An arginine projected from a helix in the middle of the site, with a tyrosine-bearing loop and another helix nearby. This surface belonged to the target, a helicase associated domain-containing protein from Glutamicibacter, and the binder was an antibody Fv.

Target sequence: MAQWVALQRNAYRKGGMSAAKIVLLDQLQGWKVDVAQQRRDGHWRNMLNAVSAYVASTGQMPRYKTYATEHEHRLGVWLHHQHQARTENTLLSWRLAALNEAAPGWRSRS

Starting antibody: VH: EVKLQESGPSLVKPSQTLSLTCSVTGDSVAEGDWSWIRQFPGNRLEYMGFVNHKGDTYYNPSLKSRISITRDTSKNQYYLDLNSVTTEDTAVYYCANLLDSYWGQGTTVTVSS VL: DIELTQSPATLSVTPGNSVSISCRASQSLEDDYGEDMLFWYQQKSHESPRLLIKYAETLNSGIPSRFSGSGSGTDFTLSINSVETEDLAVYFCQQYSSHLRTFGGGTKLEIK

Folding the sequences together gives this model.
Amino acid sequence: MAQWVALQRNAYRKGGMSAAKIVLLDQLQGWKVDVAQQRRDGHWRNMLNAVSAYVASTGQMPRYKTYATEHEHRLGVWLHHQHQARTENTLLSWRLAALNEAAPGWRSRS
Amino acid sequence: EVKLQESGPSLVKPSQTLSLTCSVTGDSVAEGDWSWIRQFPGNRLEYMGFVNHKGDTYYNPSLKSRISITRDTSKNQYYLDLNSVTTEDTAVYYCANLLDSYWGQGTTVTVSS
Amino acid sequence: DIELTQSPATLSVTPGNSVSISCRASQSLEDDYGEDMLFWYQQKSHESPRLLIKYAETLNSGIPSRFSGSGSGTDFTLSINSVETEDLAVYFCQQYSSHLRTFGGGTKLEIK
Repeated sequence: MAQWVALQRNAYRKGGMSAAKIVLLDQLQGWKVDVAQQRRDGHWRNMLNAVSAYVASTGQMPRYKTYATEHEHRLGVWLHHQHQARTENTLLSWRLAALNEAAPGWRSRS
Repeated sequence: EVKLQESGPSLVKPSQTLSLTCSVTGDSVAEGDWSWIRQFPGNRLEYMGFVNHKGDTYYNPSLKSRISITRDTSKNQYYLDLNSVTTEDTAVYYCANLLDSYWGQGTTVTVSS
Repeated sequence: DIELTQSPATLSVTPGNSVSISCRASQSLEDDYGEDMLFWYQQKSHESPRLLIKYAETLNSGIPSRFSGSGSGTDFTLSINSVETEDLAVYFCQQYSSHLRTFGGGTKLEIK
């Protein structure tokens, strides 16, 4: 049941669901509210804020291959993941915009 | 294209040291975290440890007294030494970089008299 | 050590049907920022593991969209929507929350 509802939410977000099906699903209270997705988006923003703070305090992007501390390493790994997603065209557009705003130059670092 | 290739003996006698080499092309072992992982008969995977860009190591506590992971950045290789092996160390041994998802093909090592 | 318990150990399915594989961790896999350090691998006979899902939910490059991951904290699920014959493999969860990375015991997917 929960797995089936999650599949319907994903279809709705992608815009592939008919108006008739949306009306039927709207009879289920809270089917559109994806608490798990809201939590993941919040955690994503927390990581972006941490990267932005790191750049503000050190003057450089955190690195995952040549990190000095475990803190830098965790941030660098996360940033690397965003770069992979962008290169693969799987980075959500709102996340790309947030990265460009909060960590300008994140894409041009070698 | 990044490639990892394990090499070393396929048969080791009990009480000896198992020594394996991972040769890396397309990326530098001087950067990143480089791991050894083994797979026992019956599919169970065991993480053995890593060496990082500073040459610092982490070892699985169950292996800590027997394991050594080292590297030679000039040859672009890193190594596994496992001392005092028993038949329970018979496994397929992989070198890997988990963060970039690079795995070697694996090398089978049998510990037998 | 963080133990990962997978269930079921073996799963048989007719092509076209959907399956779910459970991974339960002995402690939370969330990092300091709330992200779940849980990964899913596929291993076909005589091959090295292939990464399917990273960070519990993110599909790895080149992986078919019929694969998906869900869950948080200690309970995670790999789902295969409309199983194909090439999905015959053993599936492992793996955590990256501690320096001692650990793997689940595996789930063998058999095709009827």

All structures were predicted, and every binding outcome was computed from them rather than measured. Heavy- and light-chain residues carry the prefixes H: and L:, while target residues have none. Numbering runs sequentially along each chain.

## Variant 1: CDR-H3 and CDR-L1

With H:p.Leu99Val and L:p.Asp32Glu, predicted engagement of the target intensified. Leucine had rested against Val77, whereas the branched valine met both Val77 and Tyr64. The longer glutamate only grazed His71. A snugger hydrophobic fit may have helped, but neither change was tested alone. Both were carried into the reference, the best design so far and the basis for the next variant.

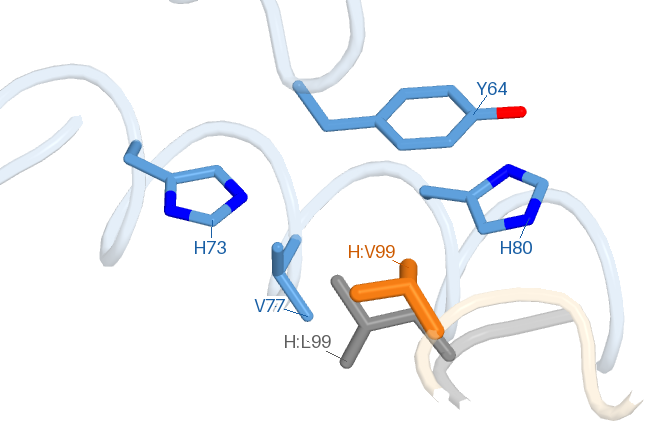
H:p.Leu99Val beside Tyr64 and Val77, with the old side chain gray, the new one orange and target residues blue. In every panel, a dashed line is a polar contact in that particular model; the text counts only contacts that most of the models share.

## Variant 2: Glycine in CDR-H2

Taken on its own, H:p.Asn52Gly appeared to disfavor predicted binding. The asparagine had hydrogen-bonded to Tyr67, and glycine made no lasting contact. The missing bond or a looser loop could explain the loss, and asparagine was retained.

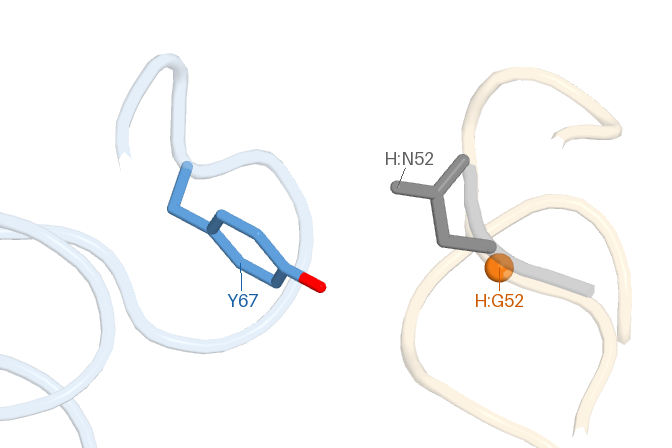
H:p.Asn52Gly beside Tyr67.

## Variant 3: Across the light-chain loops

Judged against the reference, L:p.Glu35Gln, L:p.Tyr55Arg, L:p.Asn60Gln and L:p.Ser98Glu together conferred improved modelled binding. L:Gln35 still lay against Met47, and L:Arg55 reproduced the tyrosine's packing and hydrogen bond with His81. The other two positions stayed clear of the target. Although L:Tyr33 gained packing against His71, the contacts offered no clear cause. All four changes entered the reference.

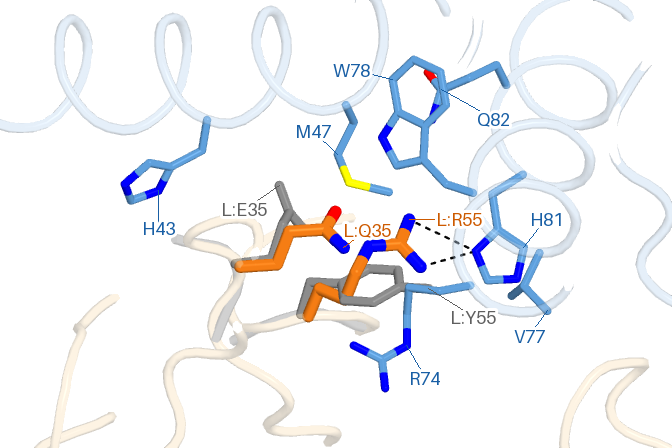
L:p.Tyr55Arg and L:p.Glu35Gln with Met47, Trp78 and His81.

## Variant 4: Arginine in CDR-L1

The L:p.Tyr33Arg variant was predicted to bind less strongly than the reference. Tyrosine had nestled among Met47, His71, Arg74 and Leu75 and hydrogen-bonded to His71. Arginine reached only Met47 and Ala50, and the salt bridge from L:Glu32 to Arg74 disappeared. A flexible cation probably suited this partly hydrophobic patch beside Arg74 less well than a ring, and tyrosine stayed.

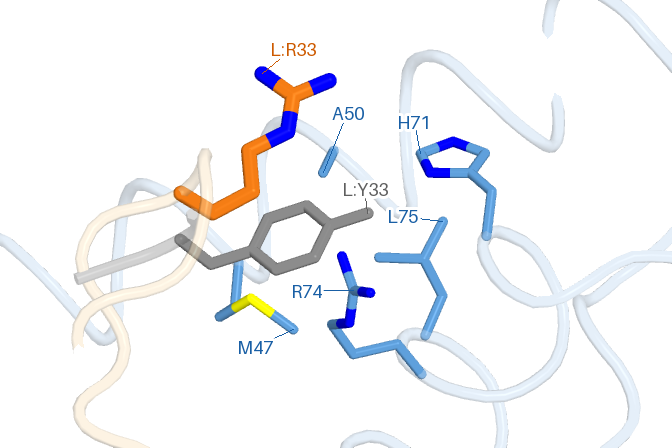
L:p.Tyr33Arg among Met47, Ala50, His71, Arg74 and Leu75.

## Variant 5: Loops and framework

With H:p.Asn52Gln, H:p.Val99Pro, L:p.Tyr33Gly and L:p.Lys54Tyr, expected affinity decreased sharply. Glutamine lost the hydrogen bond to Tyr67, proline kept Val77 but released Tyr64, and glycine gave up the ring's extensive packing. L:Tyr54 met His81 much as lysine had. Several losses probably added up, and the set was discarded.

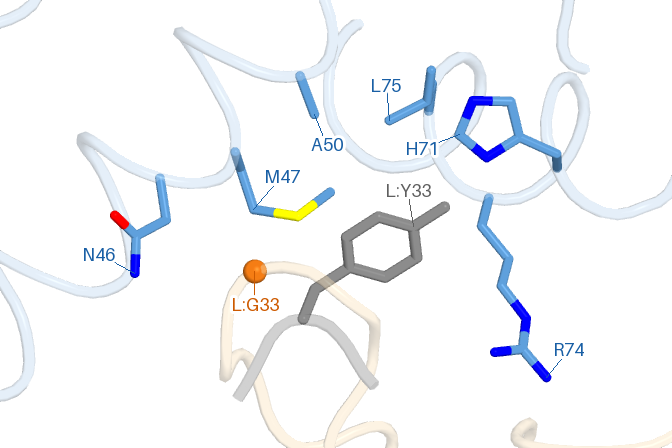
L:p.Tyr33Gly with Met47, His71, Arg74 and Leu75.

## Variant 6: Glycine in CDR-L2

Modelled engagement by the L:p.Ser61Gly variant persisted essentially unchanged. Serine had hydrogen-bonded to Glu88, which glycine only brushed, so that bond seemed dispensable. As after any tie, the reference stood.

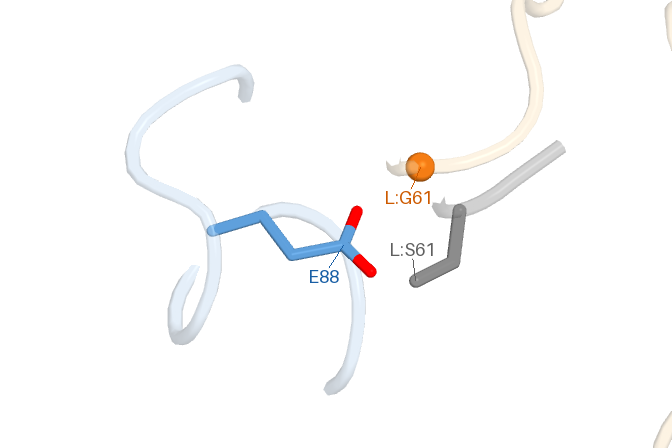
L:p.Ser61Gly beside Glu88.

## Variant 7: Valine in CDR-L1

By itself, L:p.Glu32Val appeared neutral for predicted binding. Valine surrendered the salt bridge to Arg74 and formed no steady contact in its place. An ion pair can contribute little when its attraction barely repays the cost of shedding water, as may have happened here.

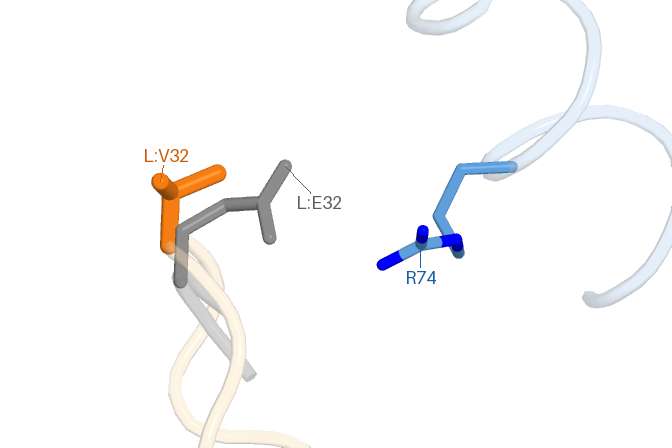
L:p.Glu32Val beside Arg74.

## Variant 8: Small side chains in both chains

Against the reference, H:p.Gly32Thr, H:p.Val99Ser, L:p.Tyr33Val and L:p.Ser61Asp conferred greatly diminished computed binding. H:Ser99 lost Val77, while L:Val33 touched Met47 and Ala50 but not His71, Arg74 or Leu75. The H:Asp27 salt bridge to Lys65 and the H:Asn52 bond to Tyr67 also vanished. Threonine added packing against Tyr64 and Lys65, and aspartate bonded to Thr90, but these gains apparently fell short. None of the changes was kept.

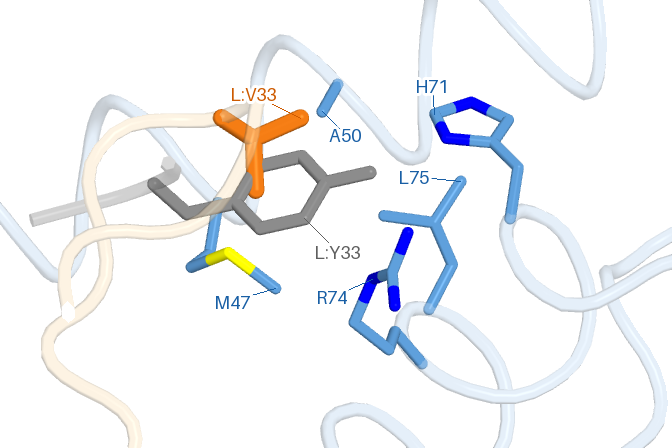
L:p.Tyr33Val with Met47, Ala50, His71 and Arg74.

## Variant 9: CDR-H2 and the light chain

The variant bearing H:p.His53Trp, L:p.Met37Gln, L:p.Glu57Asp and L:p.His99Lys was predicted to bind less strongly than the reference. Tryptophan preserved the contacts with Thr66 and Tyr67 and added Lys65, but neighboring H:Lys54 lost its packing against Ala68. L:Lys99 only skimmed Glu70, where histidine had packed. The other two positions behaved as before. No single cause could be assigned, and the set was dropped.

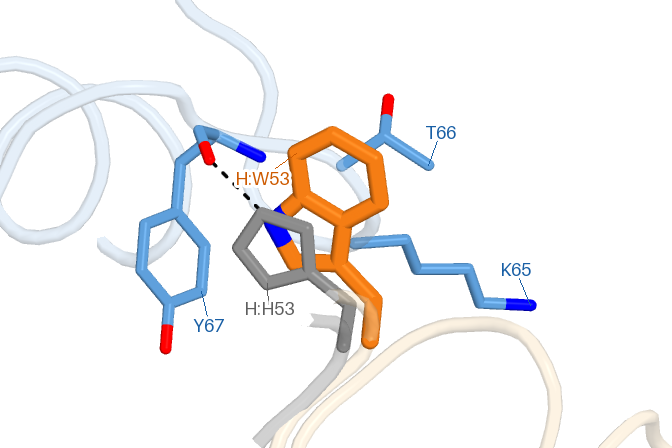
H:p.His53Trp with Lys65, Thr66 and Tyr67.

## Variant 10: From acid to amide

With L:p.Glu32Gln, expected affinity stayed put. Glutamine resembled glutamate in shape but lacked its charge and lost the Arg74 salt bridge. Like valine before it, it suggested that this ion pair mattered little.

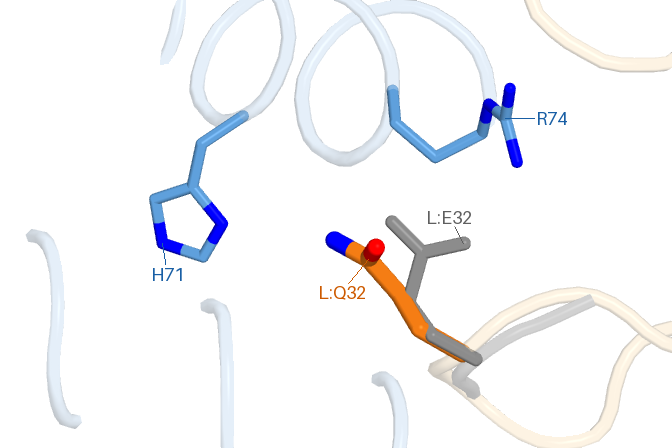
L:p.Glu32Gln near His71 and Arg74.

## Variant 11: A shorter acid

Predicted engagement by the L:p.Glu57Asp variant held steady. Though a methylene shorter, aspartate retained both the packing and the salt bridge with Arg40. This change alone was therefore unlikely to explain the decline in variant 9.

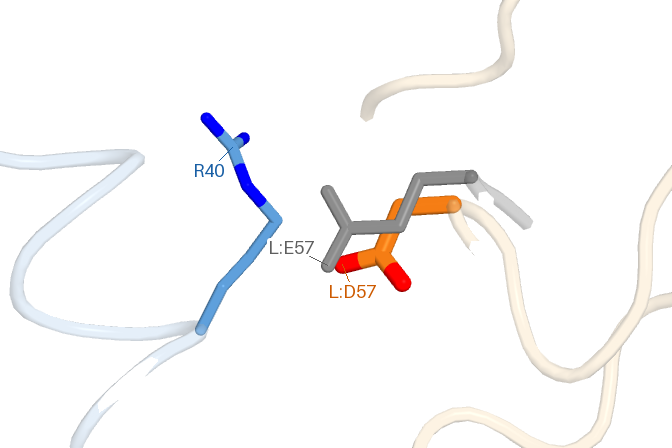
L:p.Glu57Asp beside Arg40.

## Variant 12: CDR-H1 and CDR-L3

Taken as a pair, H:p.Gly32Asn and L:p.Tyr96Asp appeared neutral for modelled binding. The hydrogen bond from H:Gly32 to Lys65 joined two backbones and survived with asparagine, which added some packing. L:Tyr96 had only grazed Glu70 and Arg74, so aspartate, still grazing Arg74, presumably had little to lose.

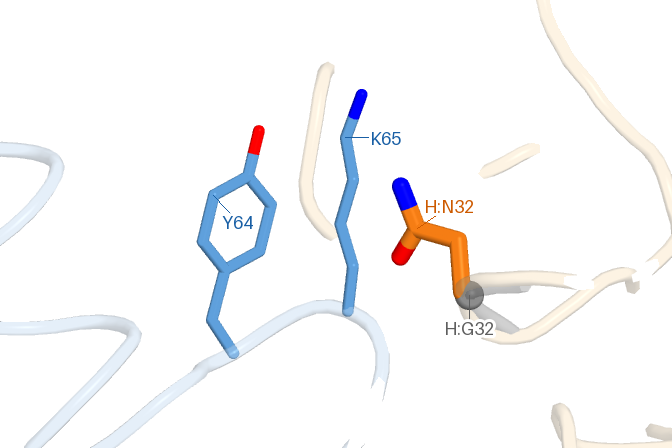
H:p.Gly32Asn beside Tyr64 and Lys65.

## Variant 13: Valine in CDR-H2

Judged against the reference, H:p.Lys54Val conferred no appreciable change in predicted binding. Lysine had leaned on Ala68 and bonded to its backbone, and valine did neither. Either those contacts were minor, or a new hydrogen bond from L:Tyr96 to Glu70 compensated.

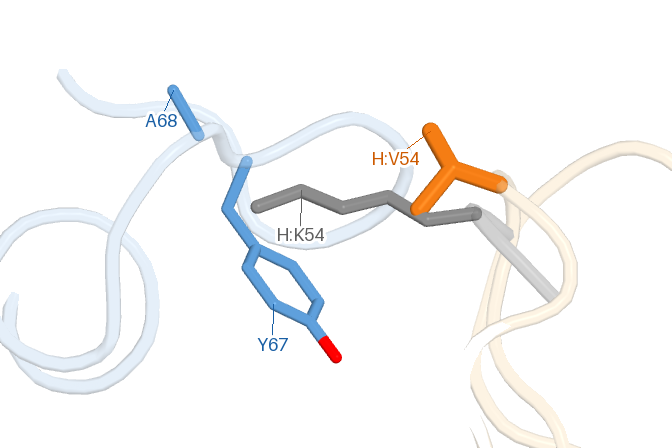
H:p.Lys54Val near Tyr67 and Ala68.

## Variant 14: Tyrosine in CDR-L1

The L:p.Met37Tyr variant was computed to bind more strongly than the reference. Methionine had scarcely reached Arg74, whereas tyrosine packed against it. Aromatic rings pair well with the flat, charged end of arginine, which plausibly explained the gain. Meanwhile L:Tyr33 traded its Arg74 contact for packing and a backbone hydrogen bond with Asn46, and L:Tyr96 bonded to Glu70. This variant became the reference.

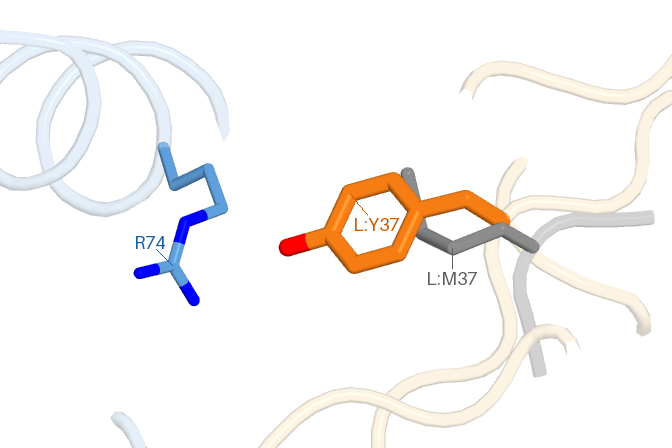
L:p.Met37Tyr beside Arg74.

## Variant 15: Charges in CDR-L1

With L:p.Glu30Gln and L:p.Gly34Lys, expected affinity remained about level. Glutamine lost only a glancing contact with His43. Lysine preserved glycine's backbone hydrogen bond to His43 and packed against that residue, so there seemed to be room for a side chain but no evident reward.

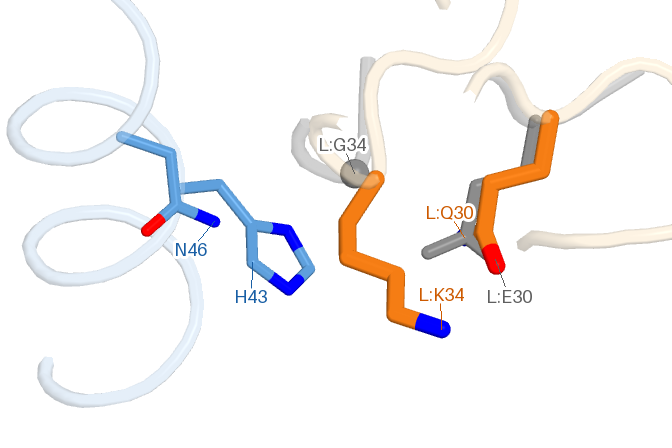
L:p.Gly34Lys and L:p.Glu30Gln near His43 and Asn46.

## Variant 16: Two histidines

With H:p.Asp33His and L:p.Gly34His, modelled engagement waned. H:Asp33 had both hydrogen-bonded to Tyr67 and packed against it, while histidine merely brushed Tyr67 and His73. L:His34 made the same His43 contacts as the tolerated lysine. The heavy-chain change was thus the likelier cause, although it was not isolated. Neither was kept.

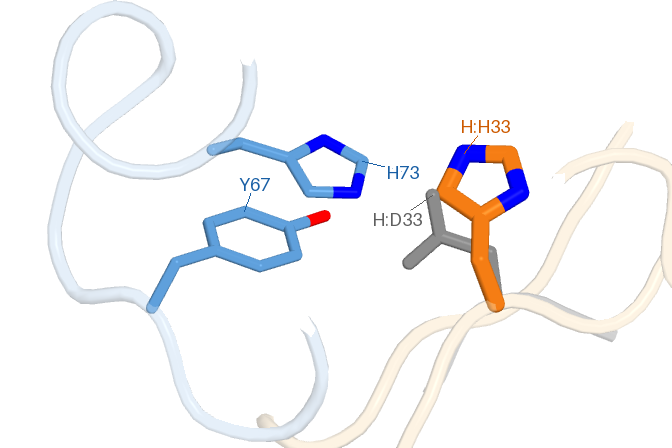
H:p.Asp33His with Tyr67 and His73.

## Variant 17: CDR-H3 and the light chain

Taken together, H:p.Val99Arg, L:p.Glu30Val, L:p.Gly34Ser and L:p.Arg55Tyr appeared to disfavor predicted binding severely. H:Arg99 kept Val77 and bonded to His73 but lost Tyr64. L:Tyr55 still lay against His81, without the arginine's hydrogen bond or its contact with Trp78. The CDR-L1 changes altered little around His43. A bulky charge in valine's hydrophobic niche may have been costly, but its share remained uncertain, and the reference stood.

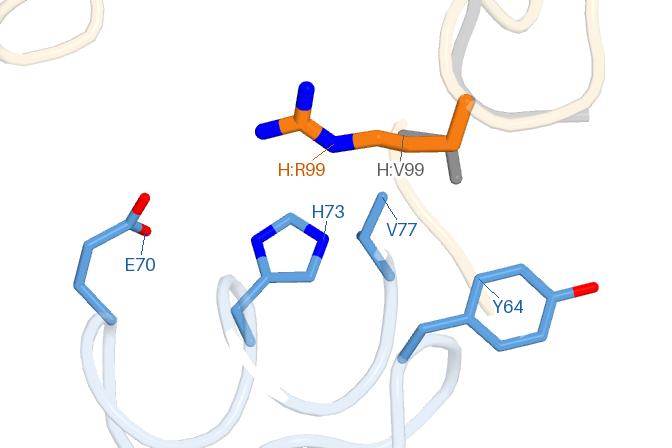
H:p.Val99Arg with Tyr64, His73 and Val77.

## What the predictions favored

Variant 14 was the best design overall, with far better predicted binding than the start. It carried H:p.Leu99Val, L:p.Asp32Glu, L:p.Glu35Gln, L:p.Met37Tyr, L:p.Tyr55Arg, L:p.Asn60Gln and L:p.Ser98Glu.

Final antibody: VH: EVKLQESGPSLVKPSQTLSLTCSVTGDSVAEGDWSWIRQFPGNRLEYMGFVNHKGDTYYNPSLKSRISITRDTSKNQYYLDLNSVTTEDTAVYYCANLVDSYWGQGTTVTVSS VL: DIELTQSPATLSVTPGNSVSISCRASQSLEDEYGQDYLFWYQQKSHESPRLLIKRAETLQSGIPSRFSGSGSGTDFTLSINSVETEDLAVYFCQQYSEHLRTFGGGTKLEIK

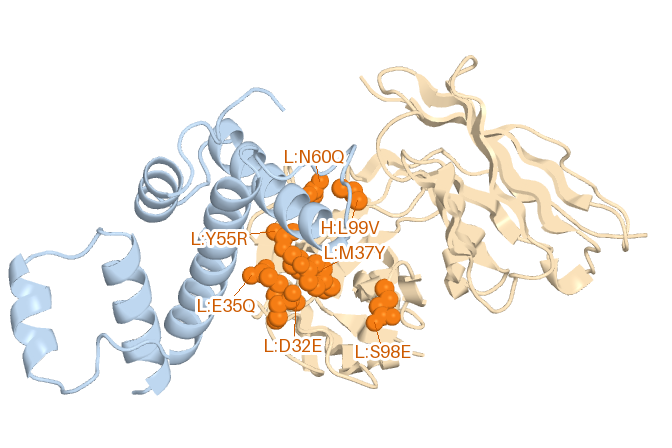
The final complex, with the target pale blue, the binder pale orange and side chains that differ from the start as orange spheres.

The predictions most clearly favored two aromatic residues in CDR-L1: L:Tyr33 against Met47 and His71, and L:Tyr37 against Arg74. Near Tyr67 they favored short polar side chains, probably H:Asp33 and also H:Asn52, although the latter's hydrogen bond was absent from the final model. Evidence from combined changes supported compact, hydrophobic H:Val99 against Tyr64 and Val77, and L:Arg55 against Trp78 and His81. H:Asp100, bonded to Tyr64 and His80, and the salt bridges from H:Asp27 to Lys65 and L:Asp31 to Arg74 were present but never directly tested.

Either acid served opposite Arg40, and L:Glu32, L:Ser61 and H:Lys54 each tolerated replacement. The changes to avoid were removing the ring of L:Tyr33, stripping the short polar side chains beside Tyr67 and, less certainly, replacing H:Val99 with proline or a polar or charged residue.